The target is the TY-Chap C-terminal domain-containing protein from Actinomycetes.

Target sequence: MTLRRDQIEWACADSTALIELVGFGMDEVVELRELAEHEWDRGNAEIAQHLEQEASAWGHTVRLLRAALAAAGIEEHTGRHRRAS

Starting antibody Fv, numbered sequentially along each chain: VH: DVQLQESGPSLVKPSQTLSLTCSVTGDSISIGFWSWIRKFPGNRLEYMGYVIFEGETRYNPSLKSRISITRDTSKNQYYLDLNSVTTEDTATYYCANTGRGYWGQGTLVTVSA VL: DIVLTQSPATLSVTPGNSVSLSCRASQSIFIALHWYQQKSHESPRLLIKAASERMSGIPSRFSGSGSGTDFTLSINSVETEDFGMYFCQQFDQLPYTFGGGTKLEIK

Predicted structure:
């Protein structure tokens, strides 16, 4: 789990906090994938797979945060992704 | 009522490390995005980076080799270290939680021989 | 980096008239945009967060609109205390960036 319950509750009280966390989570996905790529290139497959799993967990968390924005009536048309998508 | 207060030297020599403290009262720094932002002469604002949650940080790539943002939650303070400064780092430095609208009063740091 | 272009650079207005300030992003930033006022020798003051949400204590003559790339700050019936600098800031992706500002001054 990438976020604690109190962190989620803080974010859900404020649409700005949700947007900020989406940005943070997207940056986590990008950083973890870059680290995984470096570990793949170095032959450290087990470390690389772990990093990719963490990146995927953040991707899921971002999806949940975006669903919370949509439930609050704040919705982005069409899926926006940074360079990770 | 939340207050942010910058403290640190107002004059730093080139090549030294600029170190500032943000003291926060009225809210805990353990939740939310706590930032450093600077304003150059000529009214240009630059977002430097933030610290969140367990001490995770994100920095402006233009500063990534020189910047460190840290915190001490027991003192409810967070810090800026900017290494190897030049005269181009002369600016007013603010600590801020921009999503909440919290800003310190700003502190002018001049980098001069 | 996402570039925020504010226009006009200077806006001269007679108190009592209404104005609109523009902020355009170089790519879509959804609604991840803040508007600030900064007067001489003061810290920035958050007026509007997330494109359209006016902060507590900000007069109702201030409003924000837009999404995607085009954003507007409107001031109905400008008052003398409203003169100063106005900045937009995006918080969609790092590095977060600021616009160059619009100076609102007496005509």
């Amino acid at each position: 789990m990438t976020l604690r319950r109190d962190q989620i509750e803080w974010a859900c009280a404020d649409s700005t906090a949700l947007i900020e966390l989406v940005g943070f989570g997207m940056d986590e996905v990008v950083e973890l994938r870059e680290l995984a790529e470096h570990e793949w290139d170095r032959g450290n497959a087990e470390i690389a797979q772990h990093l990719e799993q963490e990146a995927s967990a953040w991707g899921h968390t971002v999806r949940l945060l975006r669903a919370a924005l949509a439930a609050a009536g704040i919705e982005e048309h069409t899926g926006r992704h940074r360079r990770a998508s | 009522d939340v207050q942010l207060q910058e403290s640190g030297p107002s004059l730093v020599k080139p090549s030294q490390t600029l170190s500032l403290t943000c003291s926060v009262t009225g809210d805990s720094i353990s939740i939310g995005f706590w930032s450093w932002i600077r304003k150059f002469p000529g009214n240009r604002l630059e977002y430097m980076g933030y610290v969140i949650f367990e001490g995770e940080t994100r920095y402006n790539p233009s500063l990534k080799s020189r910047i460190s943002i840290t915190r001490d939650t027991s003192k409810n303070q967070y810090y800026l270290d900017l290494n190897s400064v030049t005269t181009e780092d002369t600016a007013t430095y603010y600590c801020a939680n921009t999503g909440r609208g919290y800003w310190g009063q700003g502190t002018l740091v001049t980098v001069s021989a | 980096d996402i570039v925020l272009t504010q226009s006009p650079a200077t806006l001269s207005v007679t108190p009592g008239n209404s104005v609109s300030l523009s902020c355009r992003a170089s790519q879509s930033i959804f609604i991840a945009l803040h508007w600030y006022q900064q007067k001489s020798h003061e810290s920035p003051r958050l007026l509007i967060k997330a494109a359209s949400e006016r902060m507590s204590g900000i007069p109702s003559r201030f409003s924000g609109s837009g999404s995607g790339t085009d954003f507007t700050l409107s001031i109905n019936s400008v008052e003398t205390e409203d003169f100063g600098m106005y900045f937009c800031q995006q918080f969609d992706q790092l590095p977060y960036t600021f616009g160059g500002g619009t100076k609102l001054e007496i005509k």

All structures and effects on binding here are computed, reflecting a prediction model's judgment of the interface rather than measurements.

## Step 1: Three loops

What do heavy-chain E56→W and light-chain A50→N and L94→N do together?

Prediction: The modelled interface improves, making this the current lead. In CDR-H2, glutamate packed only against the target's F24, while the broad tryptophan ring also reaches L3 and W58, a plausible fit for these hydrophobic neighbors. Both asparagines turn glancing contacts into hydrogen bonds: light-chain N50 with target S15 and T16, and light-chain N94 through a backbone bond with target D27. Their separate contributions are unknown.

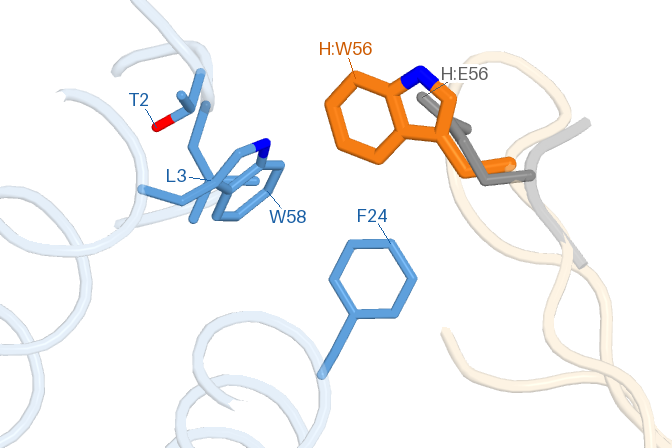
Heavy-chain E56→W near target L3, F24 and W58, with the old side chain gray, the new one orange and the target blue. Only one of the repeated predictions is pictured each time, with dashes for its possible hydrogen bonds; a bond that most other predictions lack is treated as absent in the text.

## Step 2: Methionine in CDR-H1

How does heavy-chain I31→M affect binding?

Prediction: Predicted affinity increases, and the substitution is kept. Isoleucine packed against the target's W10 alone. Methionine, longer and more flexible, adds D6 and Q7, so wider coverage of this helix probably helps.

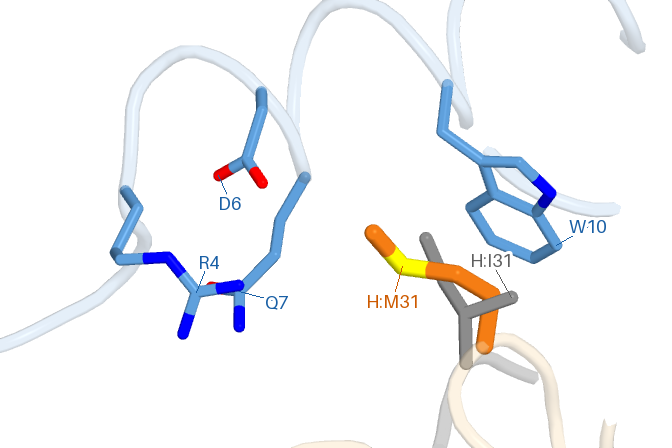
Heavy-chain I31→M near target R4, D6, Q7 and W10.

## Step 3: Methionine in CDR-L3

What about light-chain N94→M?

Prediction: Predicted binding is essentially unchanged, so the current lead stays. Methionine only grazes the target's D27 and the backbone hydrogen bond disappears, suggesting that this bond contributes little.

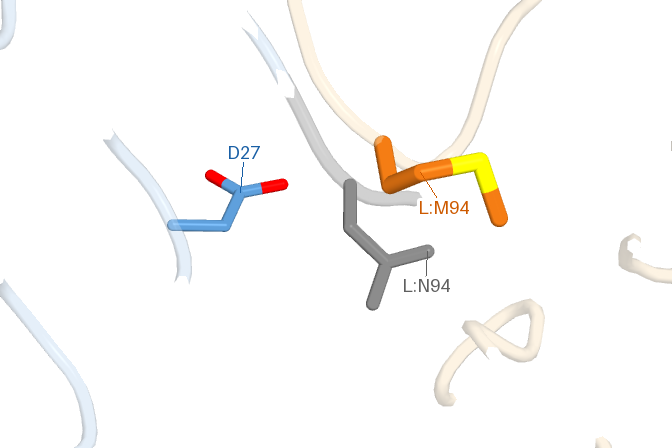
Light-chain N94→M near target D27.

## Step 4: Moving a phenylalanine

What happens with heavy-chain M31→F plus light-chain N50→A and F91→P?

Prediction: This variant is predicted to bind more weakly and is set aside. Heavy-chain F31 covers the same target residues as methionine. In the light chain, however, A50 cannot hydrogen-bond to target S15 and T16, and P91 only brushes target I19 and E20, where phenylalanine packed. Either loss could be responsible.

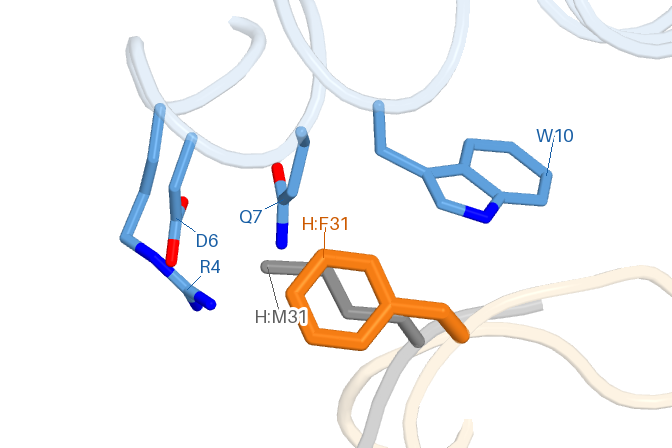
Heavy-chain M31→F near target R4, D6, Q7 and W10.

## Step 5: Charged side chains

How do heavy-chain R58→N and R100→K fare with light-chain D92→S?

Prediction: Predicted binding is stronger, and all three join the current lead. Heavy-chain position 58 gives up salt bridges to target E28 and E31, and position 100, in CDR-H3, gives up one to target D14. Light-chain position 92 loses hydrogen bonds to target H81 and R82. The replacements make only faint contact, so the contacts do not explain the gain.

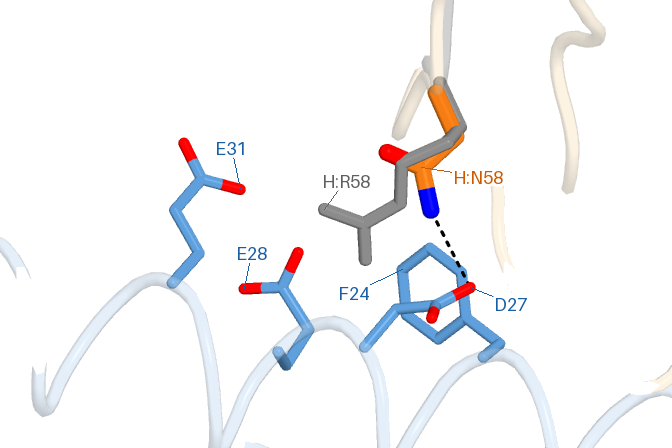
Heavy-chain R58→N near target F24, D27, E28 and E31.

## Step 6: CDR-H1 and CDR-H2

What follows from heavy-chain G32→Y, I52→E and E54→T?

Prediction: The modelled interface deteriorates sharply, and the lead stands. No reliable pose emerges, so explanations are tentative. Tyrosine adds bulk beside the target's W10, glutamate puts a charge where isoleucine packed against its F24, and threonine cannot reproduce the salt bridge to its R4.

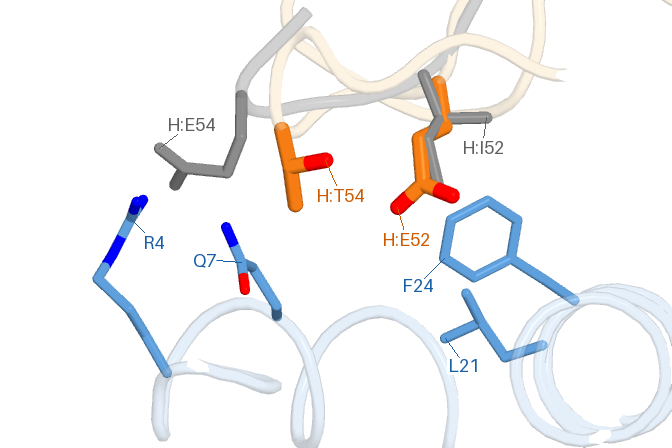
Heavy-chain E54→T and I52→E, overlaid on the earlier pose, near target R4, Q7, L21 and F24.

## Step 7: Light-chain aromatics

What is the effect of light-chain F30→Y, F91→L and S92→A?

Prediction: Predicted affinity decreases greatly, and none is kept. In CDR-L1, tyrosine retains the target's I74 and E75 but loses E76. In CDR-L3, leucine keeps target E20 but loses I19, and alanine makes no consistent contact. Light-chain I31 also lets go of target I19, so poorer coverage of that hydrophobic side chain may matter.

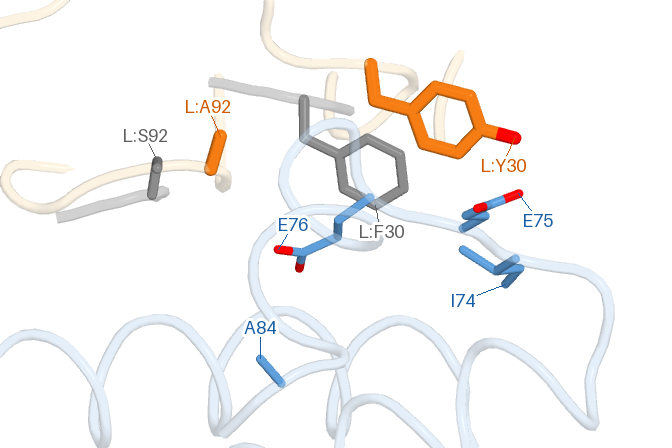
Light-chain F30→Y and S92→A near target I74, E75, E76 and A84.

## Step 8: Leucine in CDR-H2

Does heavy-chain Y50→L change anything?

Prediction: Predicted binding is weaker, so tyrosine stays. Both residues pack against the target's F24, although heavy-chain F33 loses its contact there. An aromatic ring may suit this phenylalanine better than a smaller, branched side chain.

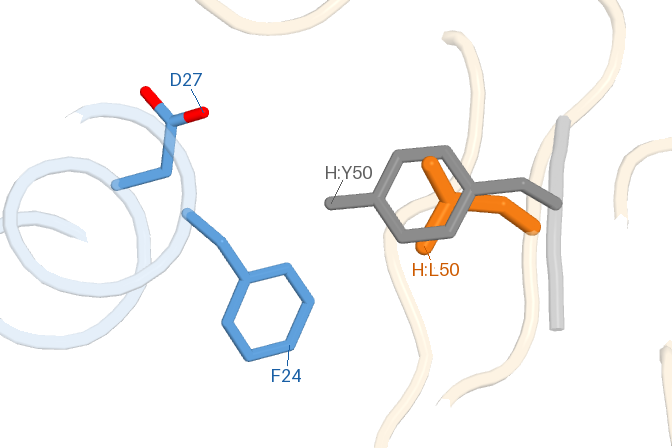
Heavy-chain Y50→L near target F24 and D27.

## Step 9: Aspartate in CDR-H3

What if heavy-chain G99→D accompanies light-chain F30→Y and F91→L?

Prediction: The modelled interface deteriorates severely, leaving the lead in place. The glycine sat near the target's T16 and E20, where aspartate could add crowding and charge repulsion. That remains speculative, since no dependable pose is found and both light-chain substitutions also appeared in step 7.

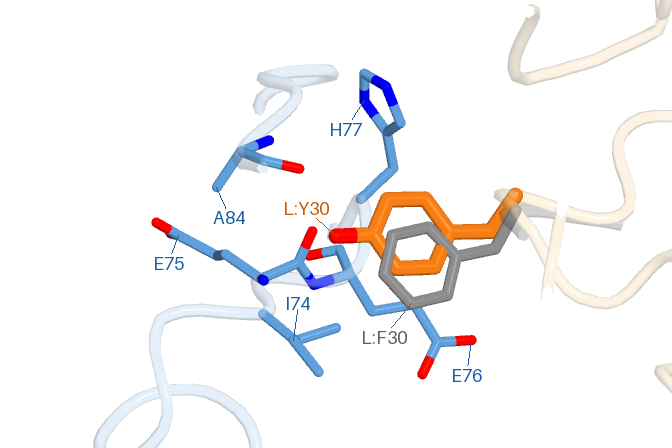
Light-chain F30→Y, overlaid on the earlier pose, near target I74 to H77 and A84.

## Step 10: A longer amide

How does light-chain N50→Q compare?

Prediction: Predicted affinity holds about level, and asparagine is retained. Glutamine preserves hydrogen bonding to the target's T16, adds a bond to S15 and packs against S15 and I19. Contacts with target F24 and D27 fade elsewhere, perhaps offsetting these additions.

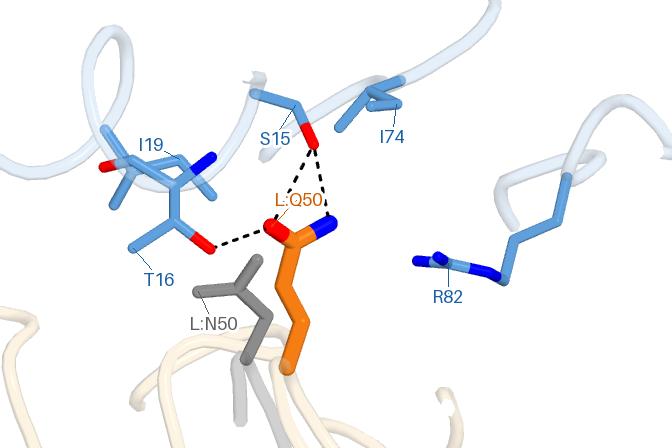
Light-chain N50→Q near target S15, T16, I19, I74 and R82.

## Step 11: Serine in CDR-H1

What does heavy-chain M31→S do?

Prediction: The variant is predicted to bind more weakly, so methionine remains. Serine keeps the target's W10 but loses D6 and Q7. Isoleucine had the same narrow footprint, supporting the idea that reach matters here.

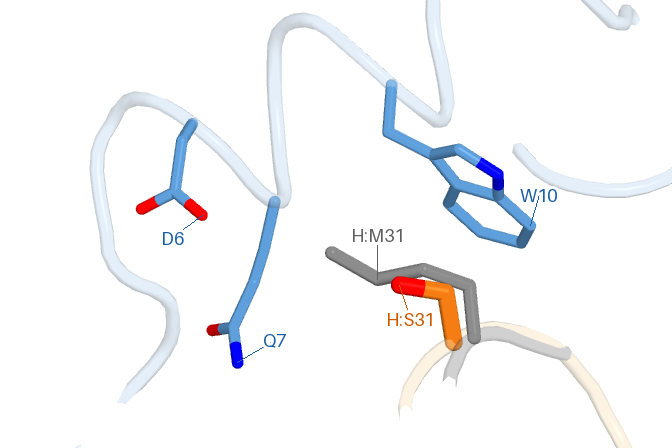
Heavy-chain M31→S near target D6, Q7 and W10.

## Step 12: Two glycines and an isoleucine

What comes of heavy-chain G32→Y, I52→V and G99→N?

Prediction: Predicted binding is much weaker, and the lead is unchanged. Tyrosine packs against the target's W10 and asparagine against T16, both of which the glycines only skimmed. Yet the shorter valine slips off target F24, and heavy-chain M31 loses target D6. Filling the glycine sites may displace their neighbors.

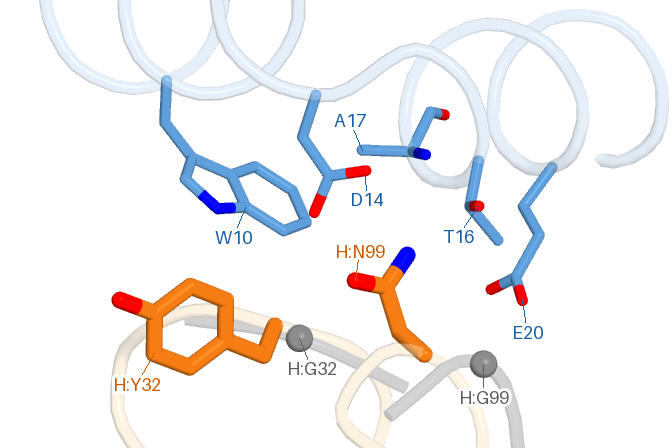
Heavy-chain G99→N and G32→Y near target W10, D14, T16, A17 and E20.

## Step 13: Light-chain polar residues

How do light-chain N50→V, E53→H and N94→H perform?

Prediction: Predicted affinity decreases, and the set is dropped. Valine still packs against the target's T16 but cannot hydrogen-bond through its side chain. Histidine at light-chain 53 loses a faint contact with target S15, while at 94 it loses the bond to target D27. That bond seemed dispensable in step 3, making valine a likelier cause, though an unproven one.

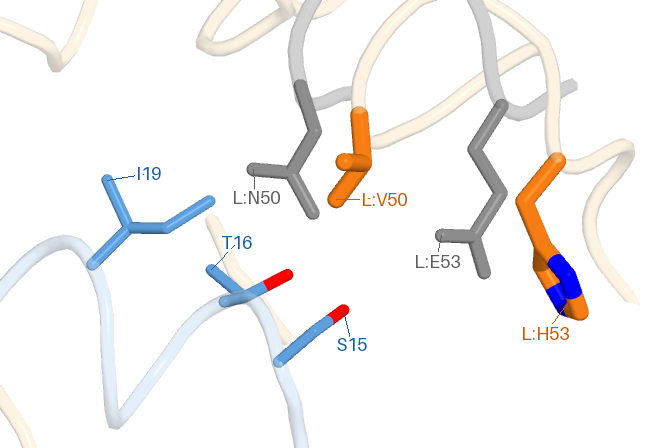
Light-chain N50→V and E53→H near target S15, T16 and I19.

## Step 14: Loops and framework

What results from heavy-chain I52→V and K100→S with light-chain K49→R?

Prediction: The modelled interface deteriorates, so the lead stays. The framework arginine keeps lysine's salt bridge to target D14 and adds a hydrogen bond and packing with target T16. Valine still meets target F24, while serine removes a positive charge that lightly touched target D14. These contacts offer no clear explanation.

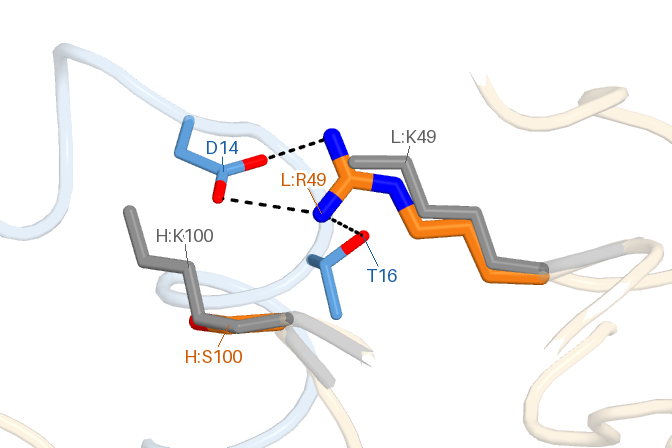
Light-chain K49→R and heavy-chain K100→S near target D14 and T16.

## Step 15: One methyl group

What difference does heavy-chain G32→A make?

Prediction: Predicted binding is weaker, and glycine is kept. Alanine packs more closely against the target's W10, but neighboring heavy-chain F33 loses target F24. Both variants with tyrosine here also fared poorly, so the loop may need glycine's small size or backbone freedom.

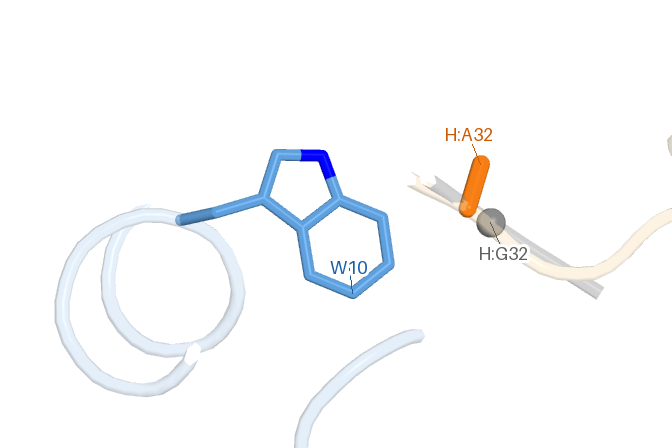
Heavy-chain G32→A near target W10.

## What the target wants

The best design comes from step 5 and is predicted to bind far more tightly than the start, with a confidently modelled interface. It carries heavy-chain I31→M, E56→W, R58→N and R100→K, and light-chain A50→N, D92→S and L94→N.

Final sequence: VH: DVQLQESGPSLVKPSQTLSLTCSVTGDSISMGFWSWIRKFPGNRLEYMGYVIFEGWTNYNPSLKSRISITRDTSKNQYYLDLNSVTTEDTATYYCANTGKGYWGQGTLVTVSA VL: DIVLTQSPATLSVTPGNSVSLSCRASQSIFIALHWYQQKSHESPRLLIKNASERMSGIPSRFSGSGSGTDFTLSINSVETEDFGMYFCQQFSQNPYTFGGGTKLEIK

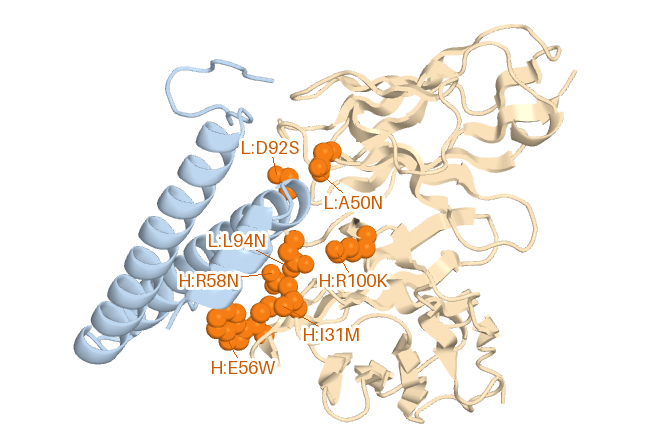
The final complex, with the target pale blue, the binder pale orange and changed side chains as orange spheres.

The predictions favor an aromatic, hydrophobic heavy-chain surface. F33, Y50, I52 and W56 surround the target's F24, while heavy-chain F53 covers target L3, Q7, W10 and L21. Single substitutions support tyrosine at heavy-chain 50, a long methionine at 31 and glycine at 32.

In the light chain, the predictions favor keeping F30 against the target's I74 to E76 loop, and I31 and F91 against target I19. Light-chain 50 accepts either asparagine or glutamine beside target T16, and 94 tolerates methionine. Salt bridges remain from heavy-chain E54 to target R4 and from light-chain K49 to target D14, whereas those of heavy-chain R58 and R100 appear expendable.

The predictions argue against enlarging heavy-chain G32 or shortening heavy-chain M31. Replacing heavy-chain I52 or G99, or light-chain F30 or F91, also looks risky, although these were only changed in combination with other substitutions.